User: The target is an archaeal CRM domain-containing protein.

Target sequence: MTEREAKKELLRRAKDIDATVRVGKDGVTESLNNEIVEQLKKKRLIKVKVLNNSDSDTKDVAEQITTATGSVAVDVRGGVILLADKRTWDSMCQKKFD

Starting nanobody sequence: EVQLVESGGGLVQPGGSLTLSCAASGSIFSFDVMAWYRQAPGKKRELVAGISRSGTPFYMDSVKGRFTISRDNAKNSVYLQMNSLRAEDTAVYYCAAARYRDGVPYGHMDYWGQGTLVTVSS

Folding the sequences together gives this model.
Amino acid sequence: MTEREAKKELLRRAKDIDATVRVGKDGVTESLNNEIVEQLKKKRLIKVKVLNNSDSDTKDVAEQITTATGSVAVDVRGGVILLADKRTWDSMCQKKFD
Amino acid sequence: EVQLVESGGGLVQPGGSLTLSCAASGSIFSFDVMAWYRQAPGKKRELVAGISRSGTPFYMDSVKGRFTISRDNAKNSVYLQMNSLRAEDTAVYYCAAARYRDGVPYGHMDYWGQGTLVTVSS
């Protein structure tokens, strides 16, 4: 399927997922990235909540996490990042159907 | 064709400083994340530092406080100021950049430089 179709499907699957990782005042640490990697191995699709004591740019946090972990930030809105396992994302996008 | 070109590598003593530069040639667009990676002999290539399109830097823990990444979007360039260099910083340093499709951040880099060698030796 296309990337747009894959995003729409993953948003549908994520409808009832609660955030299981939180980014706090210390920001994105190696410990946090290791936790994200471990959760994605098990769950394939997770939500990360960006907590803030001010206006952290959630997209910047998403770019940092994906760069460090190799994951895909399928959606970034409302201080929440929807992260997909890269293999799951690549598999969905490699299957192109009419 | 887009190529990333690194410069500024060399031989330096422990405690010394170097500035690495990377400029894009042939690029008619700006990048999303730009980053520096390094690969020491016998080790896997690792992320050293990255910088978002908006200029927000991030670092691996071992270089935090010693290295500073910056970018110049008008020049499509990224820089790494390396201070308090140690022998374990010896590696080939690679410039990398991503251009996200449909604004979807992902971890792989689309463009890579050829690398510049940094040797820290007494």
């Amino acid at each position: 399927m296309t990337e747009r179709e894959a995003k729409k499907e993953l948003l549908r699957r994520a409808k009832d997922i609660d955030a299981t990782v939180r980014v706090g005042k210390d920001g994105v640490t190696e410990s946090l990235n290791n936790e994200i990697v471990e959760q994605l191995k098990k769950k394939r699709l997770i939500k990360v909540k960006v907590l803030n004591n001010s206006d952290s740019d959630t997209k910047d946090v998403a770019e940092q996490i994906t760069t460090a972990t190799g994951s895909v930030a399928v959606d970034v809105r409302g201080g929440v990042i929807l992260l997909a396992d890269k293999r799951t994302w690549d598999s969905m996008c490699q299957k192109k159907f009419d | 064709e887009v190529q990333l070109v690194e410069s500024g590598g060399g031989l330096v003593q422990p405690g010394g400083s170097l500035t690495l530069s990377c400029a894009a040639s042939g690029s008619i667009f700006s990048f999303d994340v730009m980053a520096w990676y390094r690969q020491a002999p016998g080790k896997k290539r690792e992320l050293v530092a990255g910088i978002s399109r908006s200029g927000t830097p991030f670092y691996m823990d071992s270089v935090k406080g010693r290295f500073t990444i910056s970018r110049d979007n008008a020049k499509n360039s990224v820089y790494l100021q390396m201070n308090s260099l140690r022998a374990e910083d010896t590696a080939v340093y690679y410039c990398a950049a991503a251009r996200y499709r449909d604004g979807v951040p992902y971890g792989h880099m689309d463009y890579w430089g050829q690398g510049t060698l940094v040797t820290v030796s007494s």

All structures and binding effects here are computed predictions, not laboratory measurements.

In the first trial, would the binder with Tyr106Asn and Gly107Glu bind better or worse than the starting reference?

Model: Worse, by prediction. Binder Asn106 gains a backbone hydrogen bond to target Ala73, but position 107 loses its own to target Ser71. In a shifted pose, the new glutamate forms salt bridges with target Lys86 and Lys95 while sitting near the like-charged Glu3 and Asp90. Neither mutation can be blamed alone.

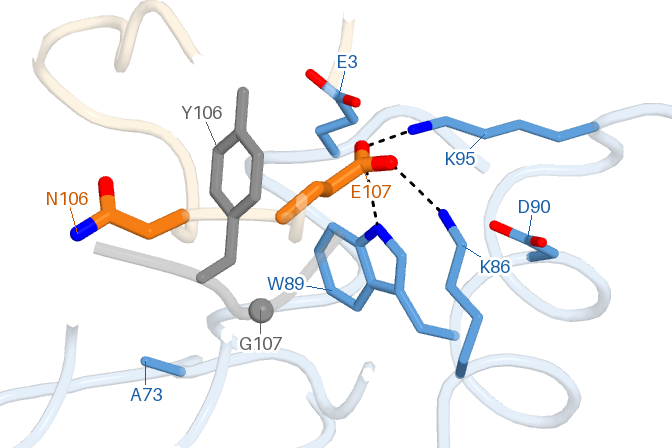
Tyr106Asn and Gly107Glu, old side chains gray and new ones orange, with target residues including Ala73, Lys86 and Lys95 in blue. In every panel, a dashed line is a polar contact in that particular model; the text counts only contacts that most of the models share.

User: Would Val104Ile be preferred over the reference?

Model: Yes, it is predicted to bind better, and it becomes the reference. In CDR3, valine only grazes target Val72 and Ala73, whereas isoleucine rests against target Trp89. The extra carbon probably buries more hydrophobic surface.

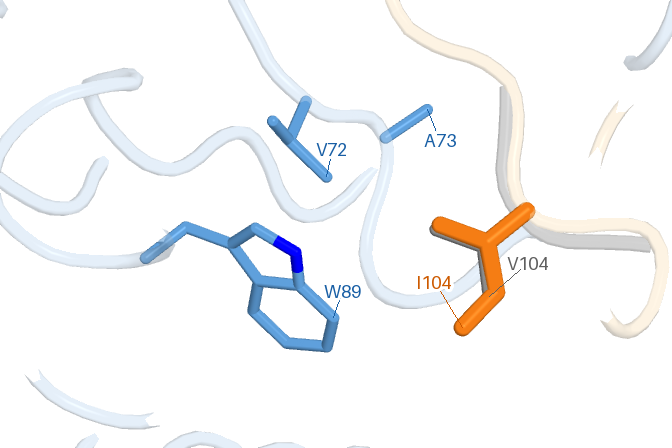
Val104Ile beside target Val72, Ala73 and Trp89.

User: Does Val33Leu with Gly107Arg hurt or help binding?

Model: It hurts, in the model. Leucine in CDR1 adds contact with target Thr67, and arginine pairs with target Glu3. However, the pose moves, breaking the backbone bond to target Ser71 and the hydrogen bonds from binder Ser52 and Ser54 to target Asp60.

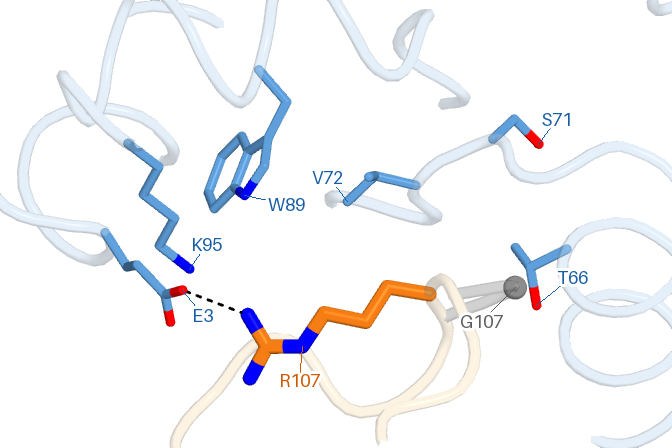
Gly107Arg near target Glu3, Ser71 and Val72, with the old binder overlaid on the new pose.

User: What verdict would you give Ser52Arg, Arg101Ser and Gly103Leu together?

Model: Very unfavourable; predicted binding falls sharply. In the reference, binder Ser52 hydrogen-bonds to target Asp60, and binder Arg101 forms a salt bridge with target Glu3. Replacing them may be costly, but the variant cannot be placed reliably, so its contacts are unknown.

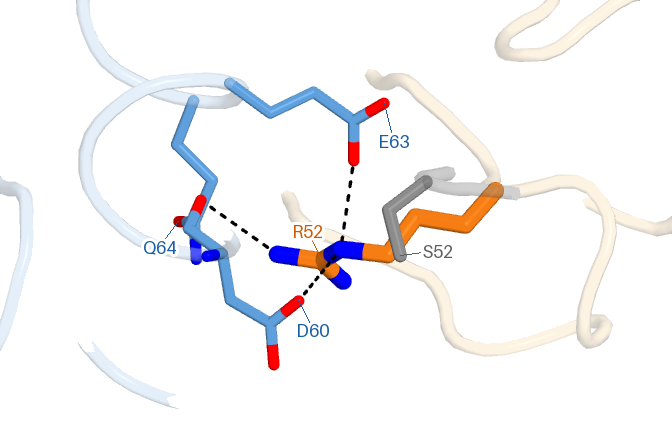
Ser52Arg with target Asp60, Glu63 and Gln64.

User: Estimate whether combining Thr56Asn, Phe58Asn and Pro105Asn improves, impairs or maintains binding.

Model: It is expected to impair binding severely. The original threonine lies against target Asp60, the phenylalanine against target Gln64 and Thr67, and the proline against target Lys59, Glu63 and Ala73. Polar asparagines may replace that packing poorly, though no dependable pose emerges to show it.

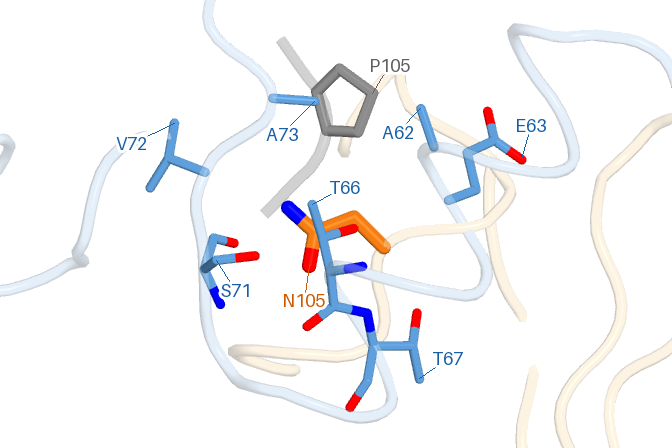
Pro105Asn overlaid on the reference pose, near target Glu63, Thr66 and Ala73.

User: Does binding survive Gly107Leu intact?

Model: No, predicted binding weakens. Leucine reaches target Val72 and Trp89, but the binder shifts, losing the backbone bond to target Ser71 and its serines' bonds to target Asp60. Glutamate and arginine here also come with a lost Ser71 bond, suggesting that it depends on glycine's small size or flexibility.

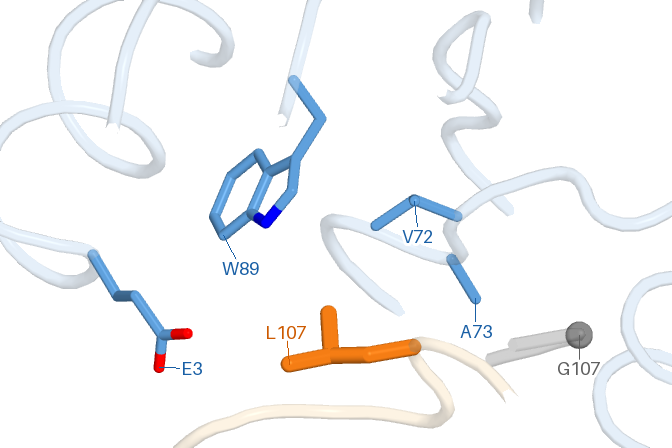
Gly107Leu near target Val72 and Trp89, with the old binder overlaid on the new pose.

User: Would Thr56Asn alone bind better or worse than the reference?

Model: Worse, as modelled. Asparagine keeps this CDR2 position's hydrogen bond to target Asp60 but loses threonine's packing there, and binder Ser52 lets go of the same aspartate. Threonine's compact, branched shape may fit this cluster better.

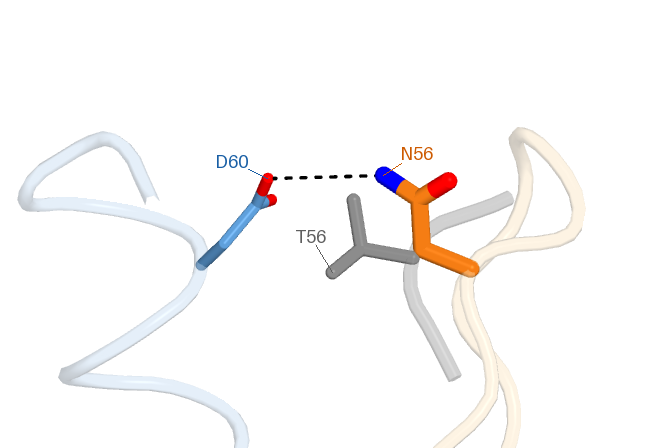
Thr56Asn beside target Asp60.

User: Would a variant with Thr56Ile, Tyr100Phe and Ile104Val be preferred?

Model: No, the reference is predicted to bind far better. Binder Ile56 has no hydroxyl to offer target Asp60, and binder Val104 gives up target Trp89, while phenylalanine still touches target Glu63. The pose also shifts, and the salt bridge to target Glu3 breaks. Each mutation's share is unclear.

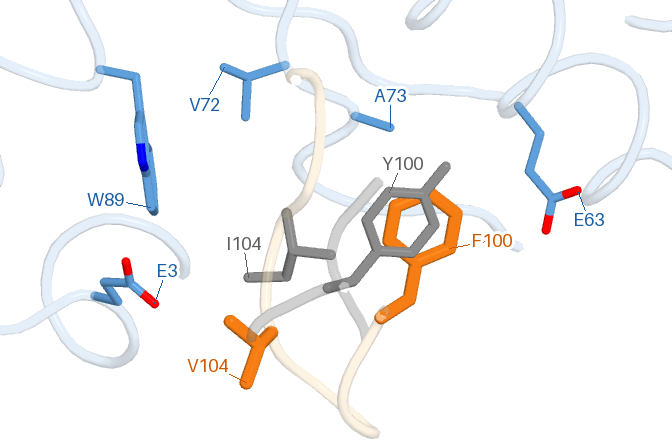
Tyr100Phe and Ile104Val with target Glu3, Glu63 and Trp89.

User: Say whether Val33Asn hurts or helps.

Model: It hurts predicted binding badly. Asparagine still touches target Glu63 and adds hydrogen bonds to its backbone and to target Thr67. Yet the binder repositions, losing the packing of its Thr56 and Tyr100 against target Asp60 and Glu63. The new polar bonds apparently cannot replace the fit that valine allows.

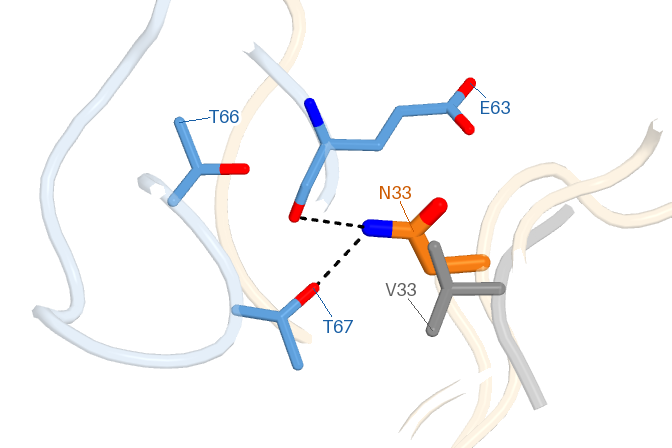
Val33Asn beside target Glu63, Thr66 and Thr67.

User: What is your verdict on Phe58Leu?

Model: Unfavourable; computed binding goes down. Leucine keeps the CDR2 contacts with target Gln64 and Thr67 and adds Ala68, so the contacts do not explain the loss. A flat aromatic ring may simply cover this helix better.

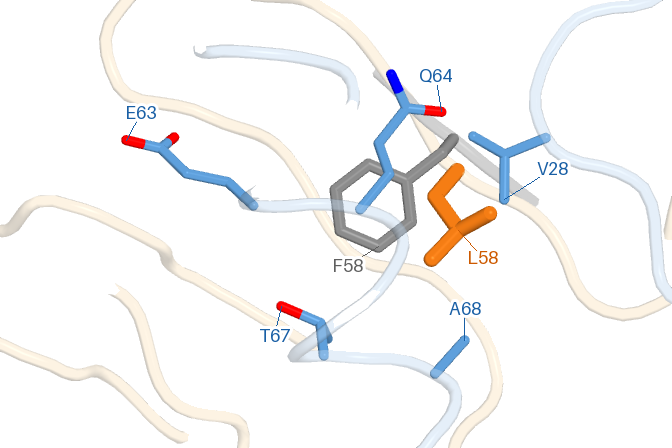
Phe58Leu with target Gln64, Thr67 and Ala68.

User: Would Ser52Tyr, Phe58Arg and Gly103Leu together improve, impair or maintain binding?

Model: They greatly impair it, by prediction, leaving no trustworthy pose. A bulky ring replaces the small serine at target Asp60, and a charged chain replaces the ring on target Gln64 and Thr67. Either could be responsible, as could losing a flexible CDR3 glycine.

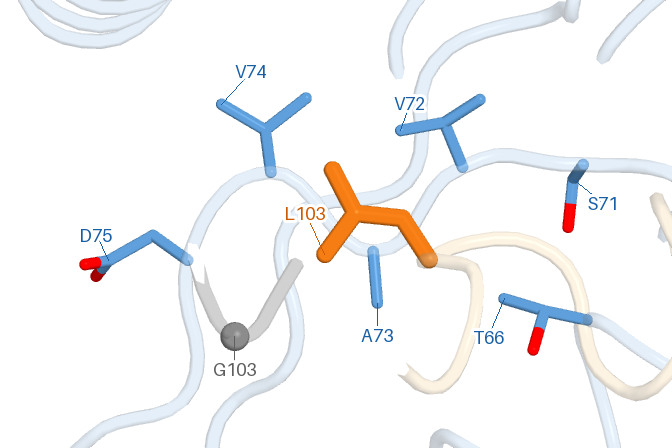
Gly103Leu overlaid on the reference pose, near target Val72, Ala73 and Val74.

User: Does binding survive Phe58Gly with Ile104Trp?

Model: No, it is predicted to weaken drastically. Glycine removes the side chain covering target Gln64 and Thr67, and tryptophan may be too large for isoleucine's place beside target Trp89. Without a reliable placement, both explanations remain inferences.

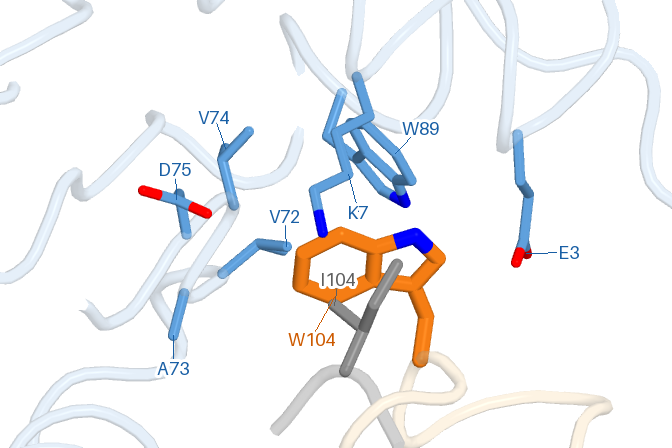
Ile104Trp with target Glu3, Lys7 and Trp89.

User: Would a variant with Arg53Lys, Tyr100His and Pro105Ile bind better or worse?

Model: Better, in the prediction, so all three join Val104Ile in the reference. Binder His100 adds a hydrogen bond to target Glu63, which tyrosine only leaned against. Binder Ile105 keeps the backbone bond to target Ala73 and reaches Thr66, while binder Lys53 makes no lasting contact. A salt bridge also appears between binder Asp32 and target Lys59. This trial isolates no single mutation.

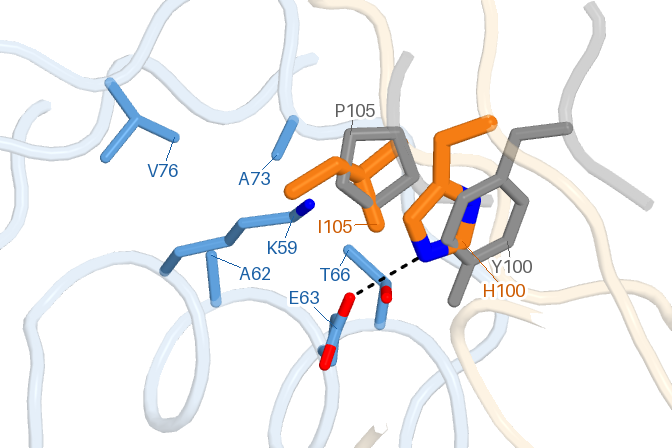
Tyr100His and Pro105Ile with target Glu63, Thr66 and Ala73.

User: Would Tyr106Val be preferred over this reference?

Model: No, the reference is expected to bind better. Its Tyr106 now hydrogen-bonds to target Glu3 and Trp89 and nestles against target Val72 and Trp89. Valine retains only the Val72 contact, probably because it lacks both the reach and the hydroxyl.

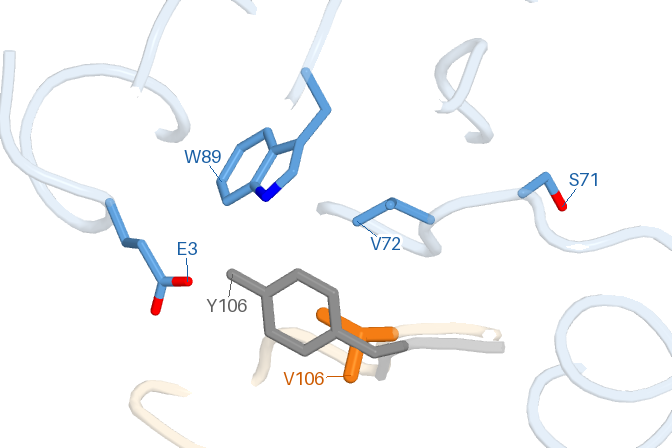
Tyr106Val beside target Glu3, Val72 and Trp89.

User: Does His100Tyr with Ile105Pro hurt or help?

Model: It hurts modelled binding greatly. Restoring these residues removes the hydrogen bond to target Glu63, the salt bridge to target Lys59 and contacts with target Lys7. Since binder Lys53 stays, the earlier gain probably comes from His100, Ile105 or both.

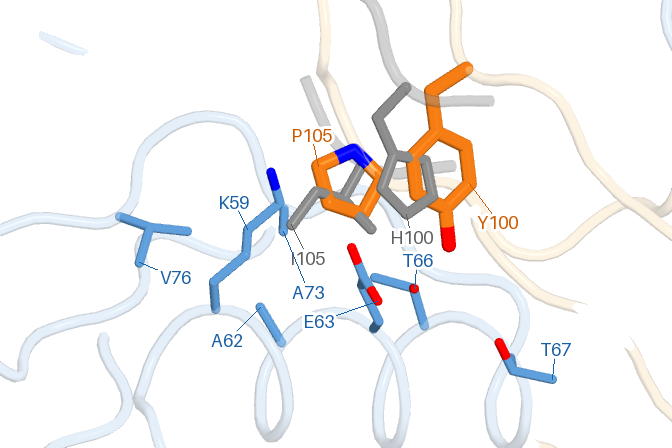
His100Tyr and Ile105Pro with target Lys59, Glu63 and Ala73.

User: What verdict would you give Ser52Thr with Ala98Val?

Model: Favourable; predicted binding rises, and both are kept. Threonine preserves serine's hydrogen bond to target Asp60 and adds packing against target Asp60 and Glu63, plausibly through its extra methyl group. Binder position 98 has no steady target contact before or after, but it could influence CDR3's shape, so the credit cannot be divided.

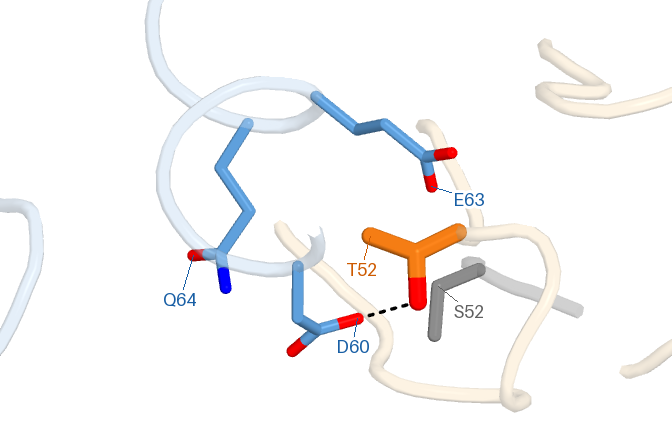
Ser52Thr beside target Asp60, Glu63 and Gln64.

User: Which design is best overall, and what does this target want from a binder?

Model: The best carries Ser52Thr, Arg53Lys, Ala98Val, Tyr100His, Val104Ile and Pro105Ile. It is predicted to bind far better than the start, with a confidently modelled interface.

Final sequence: EVQLVESGGGLVQPGGSLTLSCAASGSIFSFDVMAWYRQAPGKKRELVAGITKSGTPFYMDSVKGRFTISRDNAKNSVYLQMNSLRAEDTAVYYCAAVRHRDGIIYGHMDYWGQGTLVTVSS

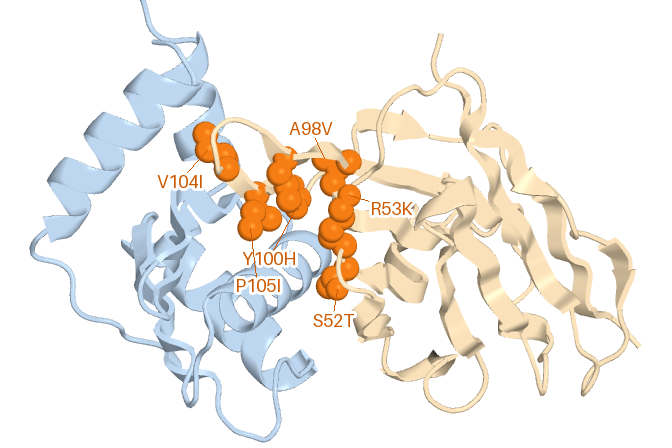
The final complex, target pale blue and binder pale orange, with mutated side chains as orange spheres.

Along the target helix bearing Asp60, Glu63 and Thr67, the predictions favor small hydroxyl side chains at binder positions 52, 54 and 56, valine at 33 and an aromatic ring at 58. In CDR3, they favor His100 paired with Ile105, hydrophobic Ile104 and aromatic Tyr106 against target Trp89, and backbone bonds from binder positions 105 and 107 to target Ala73 and Ser71.

They argue against replacing binder Gly107, putting asparagine at 33 or 56, or trading the rings at 58 and 106 for smaller aliphatic groups. Modest changes that preserve the pose fare best, while every variant that shifts it loses predicted binding despite making new contacts.